# Editing a minibinder against a plant protein kinase

The binder covers a largely hydrophobic, helical surface, fringed with charged side chains, on a non-specific serine/threonine protein kinase from Pentapetalae.

Target sequence: MSFLLTDIIPGRKVLDWNTRMKIAAGAAKGLEYLHDKMKPPVIYRDLKCSNILLGEGYHPKLSDFGLAKVGPSGDKTHVSTRVMGTYGYCAPDYAMTGQLTFKSDIYSFGVVLLELITGRKAIDSTKGPKEQNLVAWLAVCCQRVVASSVEVMRSNFL

Starting binder, 65 residues: YNNLSSFETVFFALVVLVPELKKEAKDEDGKEALKILKSILTAFISKFKGKSKVAQKLLEILDKI

This is the structural model for those sequences.
């Protein structure tokens, strides 16, 4: 009888790059199943690294469906519901409006991917004010790279 | 005027990182990991291709990497 292991929160790069991408692929398939294969479709809502359990051989499973919602049906575009989630992973559009969509899960998964790729936490209070939110910090860095590529004048990088 | 939605911001950052990861992917395990990442990004961004010019541009960038 096998027991599932809890996931390892990515604060350091303790897993090799290939293993991290295999975990990401498995989690992506799990989310795709909820969105595309389940009837009715389901929005997970609180997707974050601590909700991804790793089994034998680092096989990922989504856990803790207590916040999951049946997705919008018919011609509706969203489910209006109480905002719930985890700071740093919760989609800003959902957080501001209470309008939950499949995009809300995809945003959160994108944050998980960024954590897996960079080895940095989505929110790291040990960093300087401009670096505590991983998404915001990377967005600034990436915009400067793109601007430099289109021959924009040099700018200060933090 | 080139305001990005929260979704576009995250996936823009992810797509910009792929070339940097390619520079570091020297062995077969690294190349396989990069292939997996590109496949994940393509699948998720493709869901918004008809609704977002940014998503369409990101897919074009991914295809060239």
């Amino acid at each position: 009888m096998s027991f599932l292991l809890t996931d390892i929160i990515p604060g350091r790069k303790v897993l090799d790059w290939n293993t991290r991408m295999k975990i990401a692929a498995g989690a992506a398939k799990g989310l795709e199943y909820l969105h595309d294969k389940m009837k009715p479709p389901v929005i997970y809502r609180d997707l974050k690294c601590s909700n991804i359990l790793l089994g034998e051989g680092y096989h990922p499973k989504l856990s803790d469906f207590g916040l999951a919602k049946v997705g919008p049906s018919g011609d509706k575009t969203h489910v209006s519901t109480r905002v719930m989630g985890t700071y740093g992973y919760c989609a800003p559009d959902y957080a501001m409006t209470g309008q939950l969509t499949f995009k809300s899960d995809i945003y959160s998964f994108g944050v998980v991917l960024l954590e897996l790729i960079t080895g940095r936490k989505a929110i790291d209070s040990t960093k300087g004010p401009k670096e505590q939110n991983l998404v915001a910090w990377l967005a600034v860095c990436c915009q400067r790279v793109v601007a430099s590529s289109v021959e924009v004048m040099r700018s200060n990088f933090l | 005027y080139n305001n990005l939605s929260s979704f576009e911001t995250v996936f823009f950052a992810l797509v910009v990182l792929v070339p940097e990861l390619k520079k570091e992917a020297k062995d077969e395990d690294g190349k396989e990991a990069l292939k997996i990442l590109k496949s994940i990004l393509t699948a998720f961004i493709s869901k918004f291709k008809g609704k977002s010019k940014v998503a369409q541009k990101l897919l074009e960038i991914l295809d060239k990497i």

Binder helix 1 crosses the target's G110 and L114, while helix 2 runs past the target's M21 and A28. All structures and effects of edits are computed rather than measured.

## Round 1: V10I/L34S/L37M/F48E

Binder V10, L37 and F48 contact the target's Y107, M21 and I106, respectively, and binder L34 grazes target W17. The edited interface is predicted to be about as stable as before.

Binder I10 reaches target L114, and E48 trades target I106 for a salt bridge with target K103. Gains and losses may cancel, and the starting design stays.

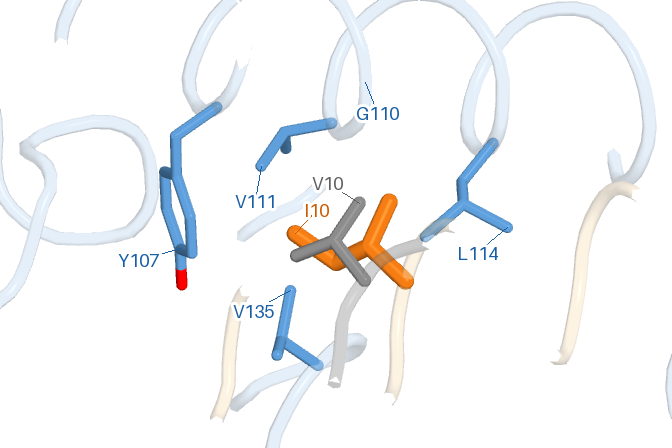
V10I beside target Y107, G110 and L114, with the old side chain gray, the new one orange and target residues blue. Throughout, dashed lines are the polar contacts of just the one model drawn; the description keeps to bonds found in a majority of the models.

## Round 2: A13E/L21F

Binder A13 lightly touches target L138, and binder L21 rests on target W17 and I117. This variant is expected to bind about as tightly as the start, which is retained.

The glutamate hydrogen-bonds to the backbone of target A139, and the phenylalanine meets target W17 and M21. Partly burying a charge may offset the added contact.

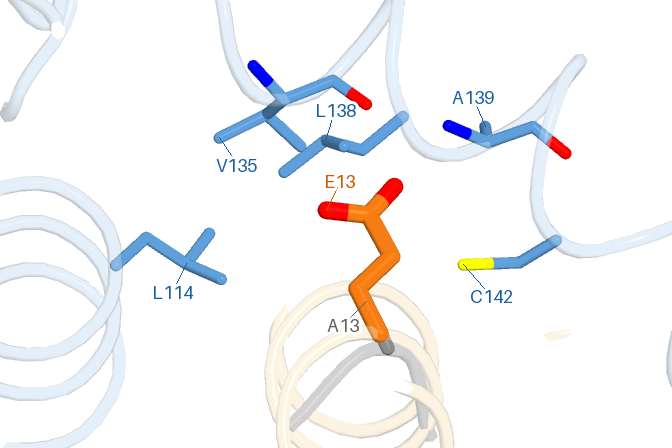
A13E with target L138, A139 and C142.

## Round 3: F11W/A33M/I36R/F48R

Binder F11 and F48 share target I106, while binder A33 and I36 share target M21. The edits leave a much weaker predicted binder and are dropped.

No reliable binding arrangement emerges. Added bulk and charge may disrupt hydrophobic packing.

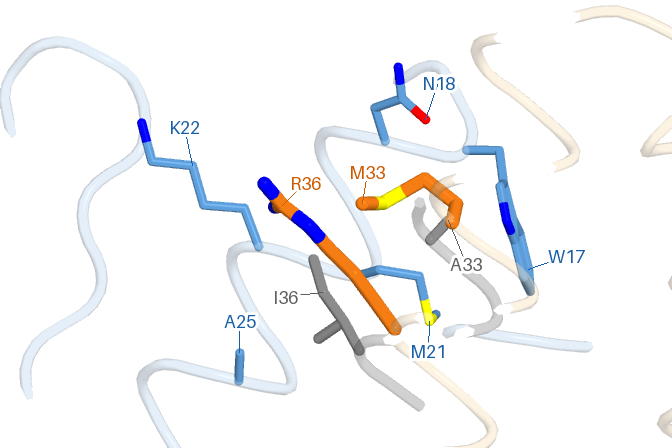
A33M/I36R with target W17, M21 and A25.

## Round 4: L14Y/L21A/L37F/F48N

Binder L14 covers target G110, binder L21 and L37 meet target I117, and binder F48 meets target I106. Modelled with the target, this variant seems far weaker and is discarded.

Its placement is uncertain. Two enlarged side chains may crowd the interface while two smaller ones leave gaps.

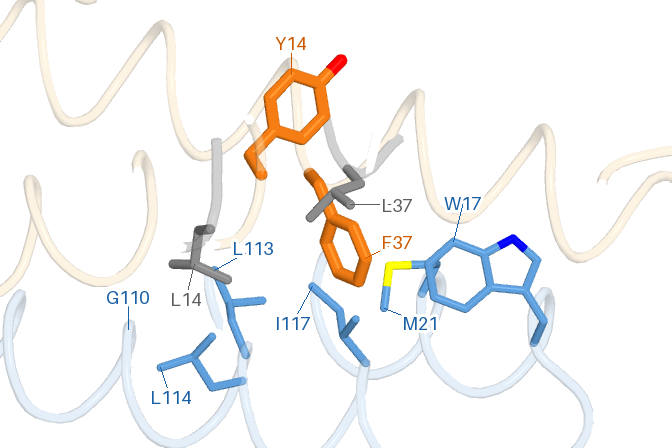
L14Y/L37F laid onto the earlier design's pose, near target M21, L113 and I117.

## Round 5: L21W/A33P/I36A/F48Y

Binder L21 and A33 contact target W17, while binder I36 and F48 contact target M21 and I106, respectively. The prediction is unfavorable, so the start stays.

The binder shifts, with its W21 losing steady contact and its A36 only skimming the target. Proline may also distort helix 2.

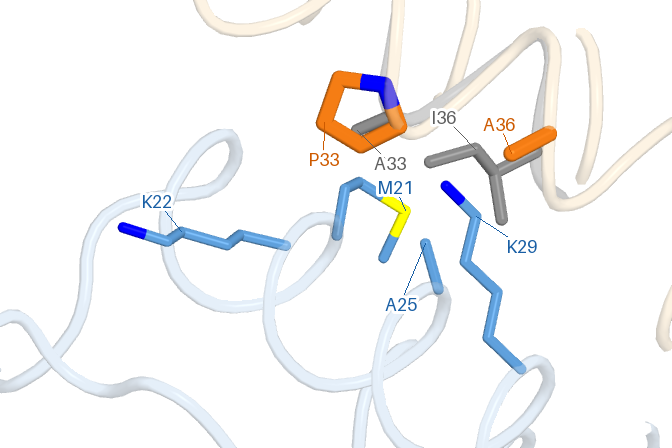
A33P/I36A near target M21, K22 and A25, with the old binder laid onto the new pose.

## Round 6: A43M/F48Y

Binder A43 has no consistent contact, and binder F48 lies against target K103 and I106. The modelled interaction is strengthened, making this the best design so far.

The tyrosine keeps both contacts, adds target F102 and hydrogen-bonds to target H35. The methionine brushes target A28 and E32. A ring with a polar tip plausibly suits this edge, though neither edit is tested alone.

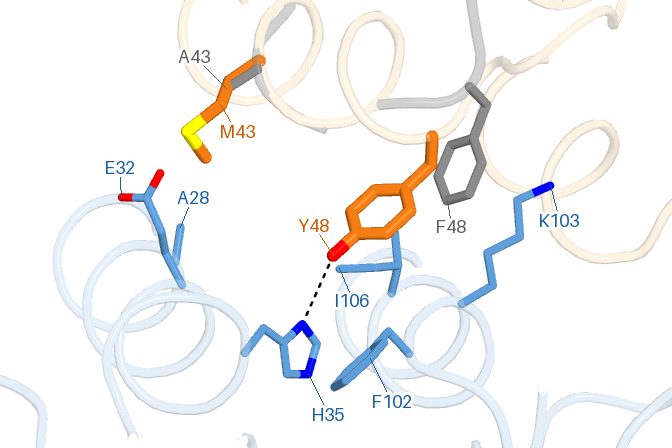
A43M/F48Y with target E32, H35 and F102.

## Round 7: V10Q/E24Y/A33E/Y48N

Binder V10, A33 and Y48 contact the target's G110, M21 and H35, respectively, and binder E24 grazes target L158. The edited interface is predicted to be far less stable, and the edits are dropped.

No dependable complex results, perhaps because polar groups replace packed nonpolar surfaces.

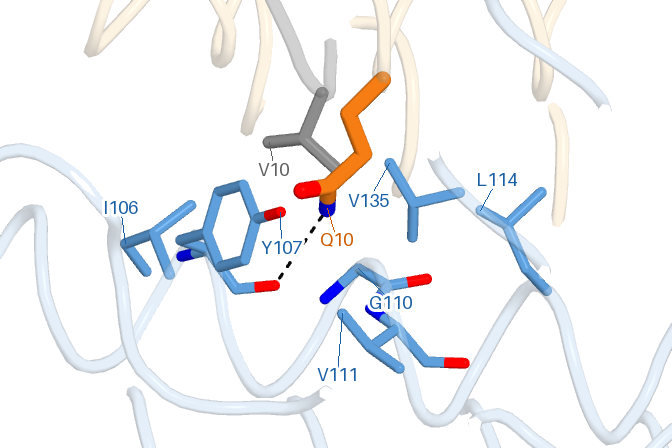
V10Q with target Y107, G110 and V135.

## Round 8: F11M/D29A/L41E/F44L

Binder F11 and F44 share target I106, binder D29 makes a backbone hydrogen bond with target N18, and binder L41 skims target L113. Predicted binding is much looser than for the best design so far, which stands.

The geometry is unresolved. Losing two rings and placing a charge near leucine could both hurt.

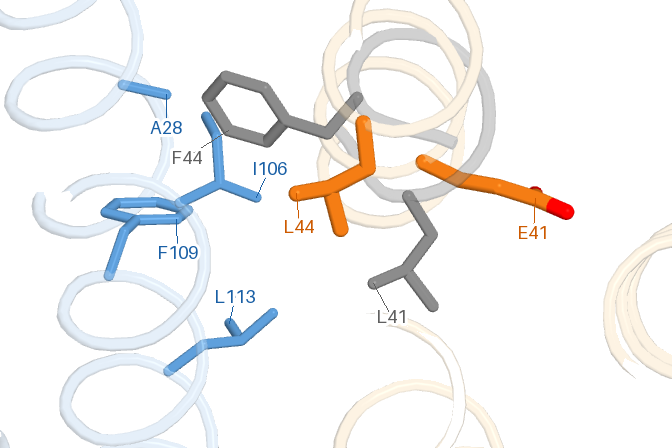
L41E/F44L with target A28, F109 and L113.

## Round 9: V10H/V16W/G30I/F44H

Binder V10, V16 and F44 contact the target's G110, C142 and F109, respectively, and binder G30 makes a backbone hydrogen bond with target W17. These edits leave a far weaker predicted binder and are discarded.

The binder cannot be placed reliably. Histidine may be too polar for either site.

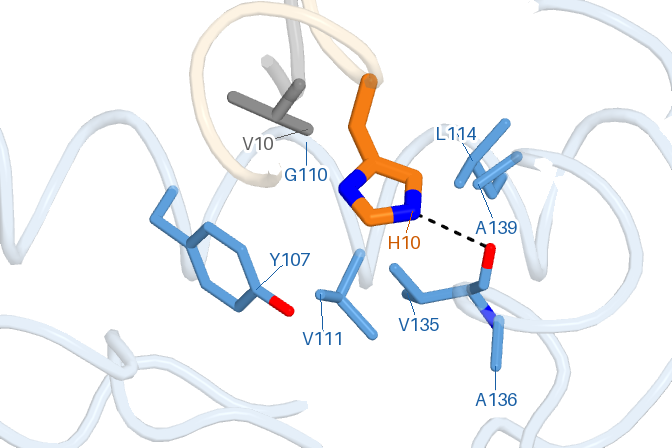
V10H with target Y107, G110 and L114.

## Round 10: G30F/M43L

Binder G30 hydrogen-bonds to target W17, and binder M43 brushes target A28 and E32. The modelled variant seems weaker and is not kept.

Backbone hydrogen bonds with target W17 and N18 disappear, suggesting that glycine permits a close approach that phenylalanine prevents.

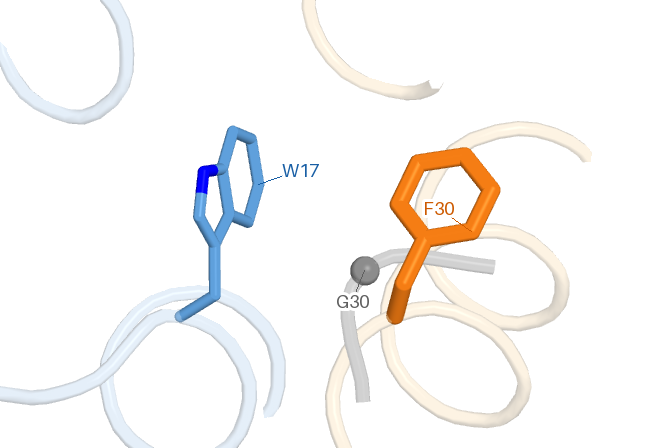
G30F beside target W17.

## Round 11: L14Y/E24Y/E32Q/I36W

Binder L14 and I36 cover target G110 and M21, while binder E24 and E32 graze target L158 and N18, respectively. The prediction is strongly unfavorable, so the round 6 design stays.

No trustworthy arrangement appears. L14Y, shared with round 4, is a suspect but is never isolated.

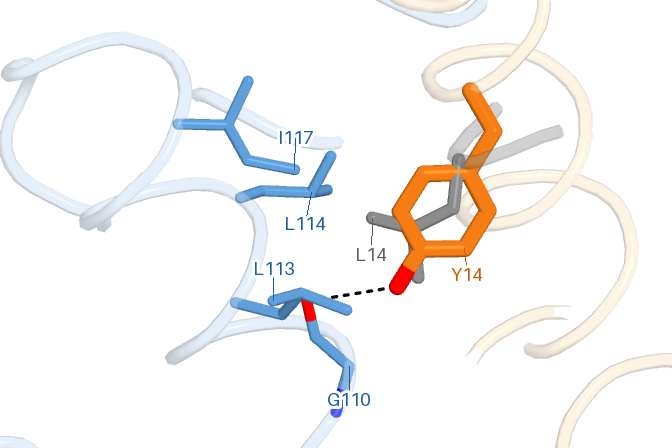
L14Y with target G110, L113 and L114.

## Round 12: A13I/V16M/A33G/L34V

Binder A13 only just reaches target L114, L138 and C142, and binder V16 contacts target C142. Binder A33 rests on target W17, which binder L34 grazes. The computed interaction is strengthened, and all four edits join the best design so far.

Binder I13 nestles among target L114, V135, L138, A139 and C142, and binder V34 settles against target W17. Binder M16 and G33 lose contact, so filling the hydrophobic patch with isoleucine is a likely, unproven, explanation.

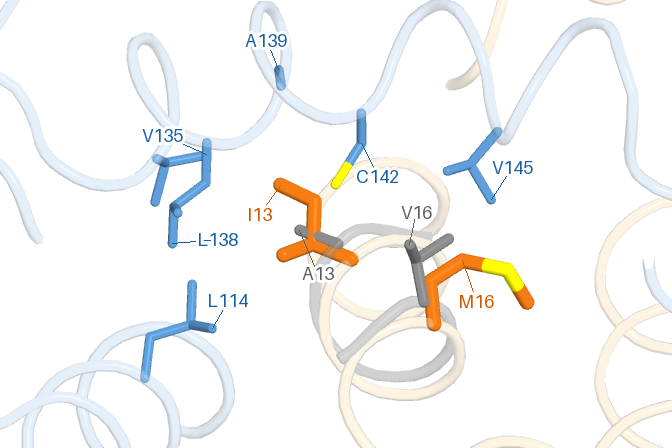
A13I/V16M with target L114, L138 and C142.

## Round 13: V10T/F12M

Binder V10 sits on target Y107 and G110, and binder F12 skims target C142. The modelled interface is plausibly as stable as before, so the round 12 design stays.

Threonine preserves valine's contacts, probably through its similar shape, while methionine grazes target V146.

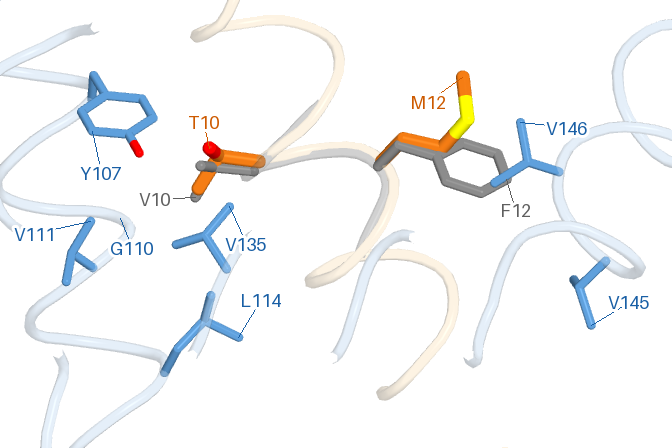
V10T/F12M with target Y107, G110 and V146.

## Round 14: F12L/E32R/I40L/K47I

Binder F12 skims target C142, and binder I40 covers target A24 and A25. Binder E32 hydrogen-bonds to target N18, and binder K47 forms a salt bridge with target D36. This variant is expected to bind more loosely and is dropped.

Both polar links vanish, which may outweigh new packing against target V146 and I106.

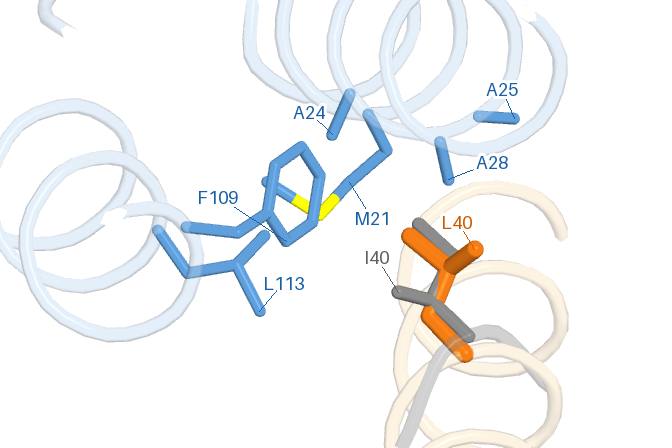
I40L with target A24 and A25.

## Round 15: S6W/V10I/D29L/G33V

Binder S6 and V10 share target Y107, binder D29 hydrogen-bonds to target N18, and binder G33 grazes target M21. The edits leave a much weaker predicted binder and are discarded.

Binder W6 and I10 reach target V135, but the backbone hydrogen bonds with target W17 and N18 are lost. Binder V33 may wedge helix 2 away.

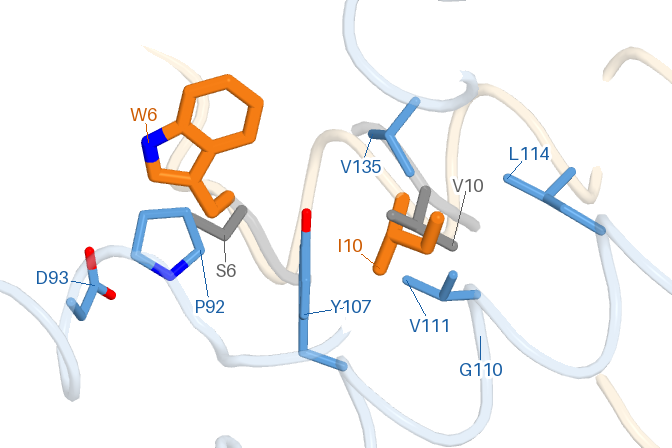
S6W/V10I with target P92, Y107 and V135.

## Round 16: V10L/Y48W

Binder V10 contacts target Y107 and G110, and binder Y48 contacts target K103 and I106. The modelled variant seems weaker and is not kept.

Leucine gains target L114 and V135, but binder S6 loses target Y107, and tryptophan only brushes target K103. Either replacement may be too large.

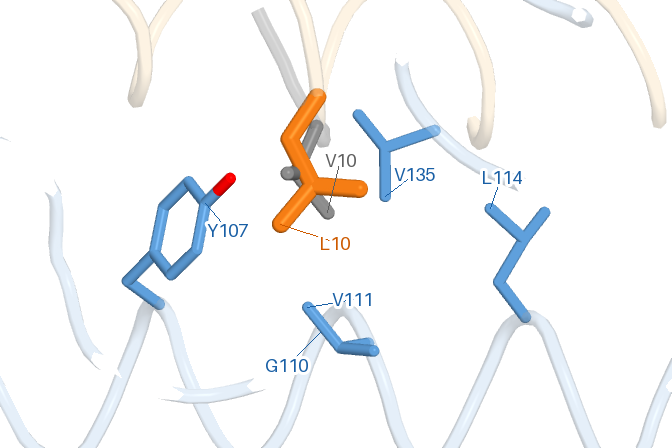
V10L with target Y107, L114 and V135.

## What this target wants from a binder

The overall best is the round 12 design, carrying A13I/V16M/A33G/L34V/A43M/F48Y and predicted to bind far better than the start.

Final sequence: YNNLSSFETVFFILVMLVPELKKEAKDEDGKEGVKILKSILTMFISKYKGKSKVAQKLLEILDKI

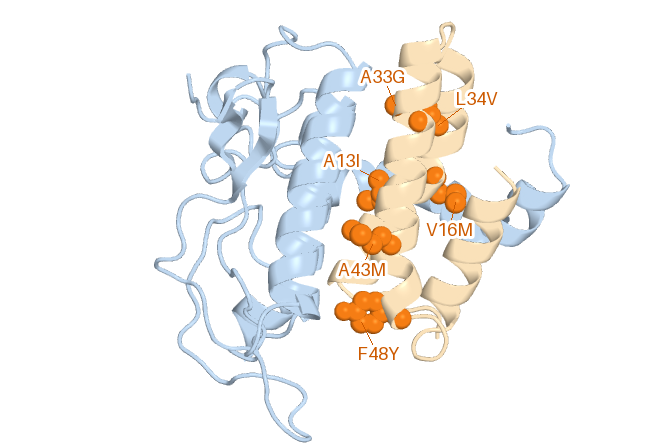
The final complex, with the target pale blue, the binder pale orange and changed side chains as orange spheres.

Because edits always come in groups, preferences at single positions are inferences. On binder helix 1, the predictions favor a compact, branched residue at 10, aliphatic side chains at 13 and 14, and retained hydrophobic packing by F7, F11 and L21.

On binder helix 2, they favor aliphatic residues at 34, 36, 37 and 40, phenylalanine at 44, and tyrosine at 48 alongside methionine at 43. Small residues at 30 and 33 appear to protect the backbone hydrogen bonds with target W17 and N18, while binder E32 and K47 supply polar links.

The predictions disfavor combinations that crowd binder positions 14, 30 or 33, sacrifice those polar links, or make several hydrophobic contacts polar at once.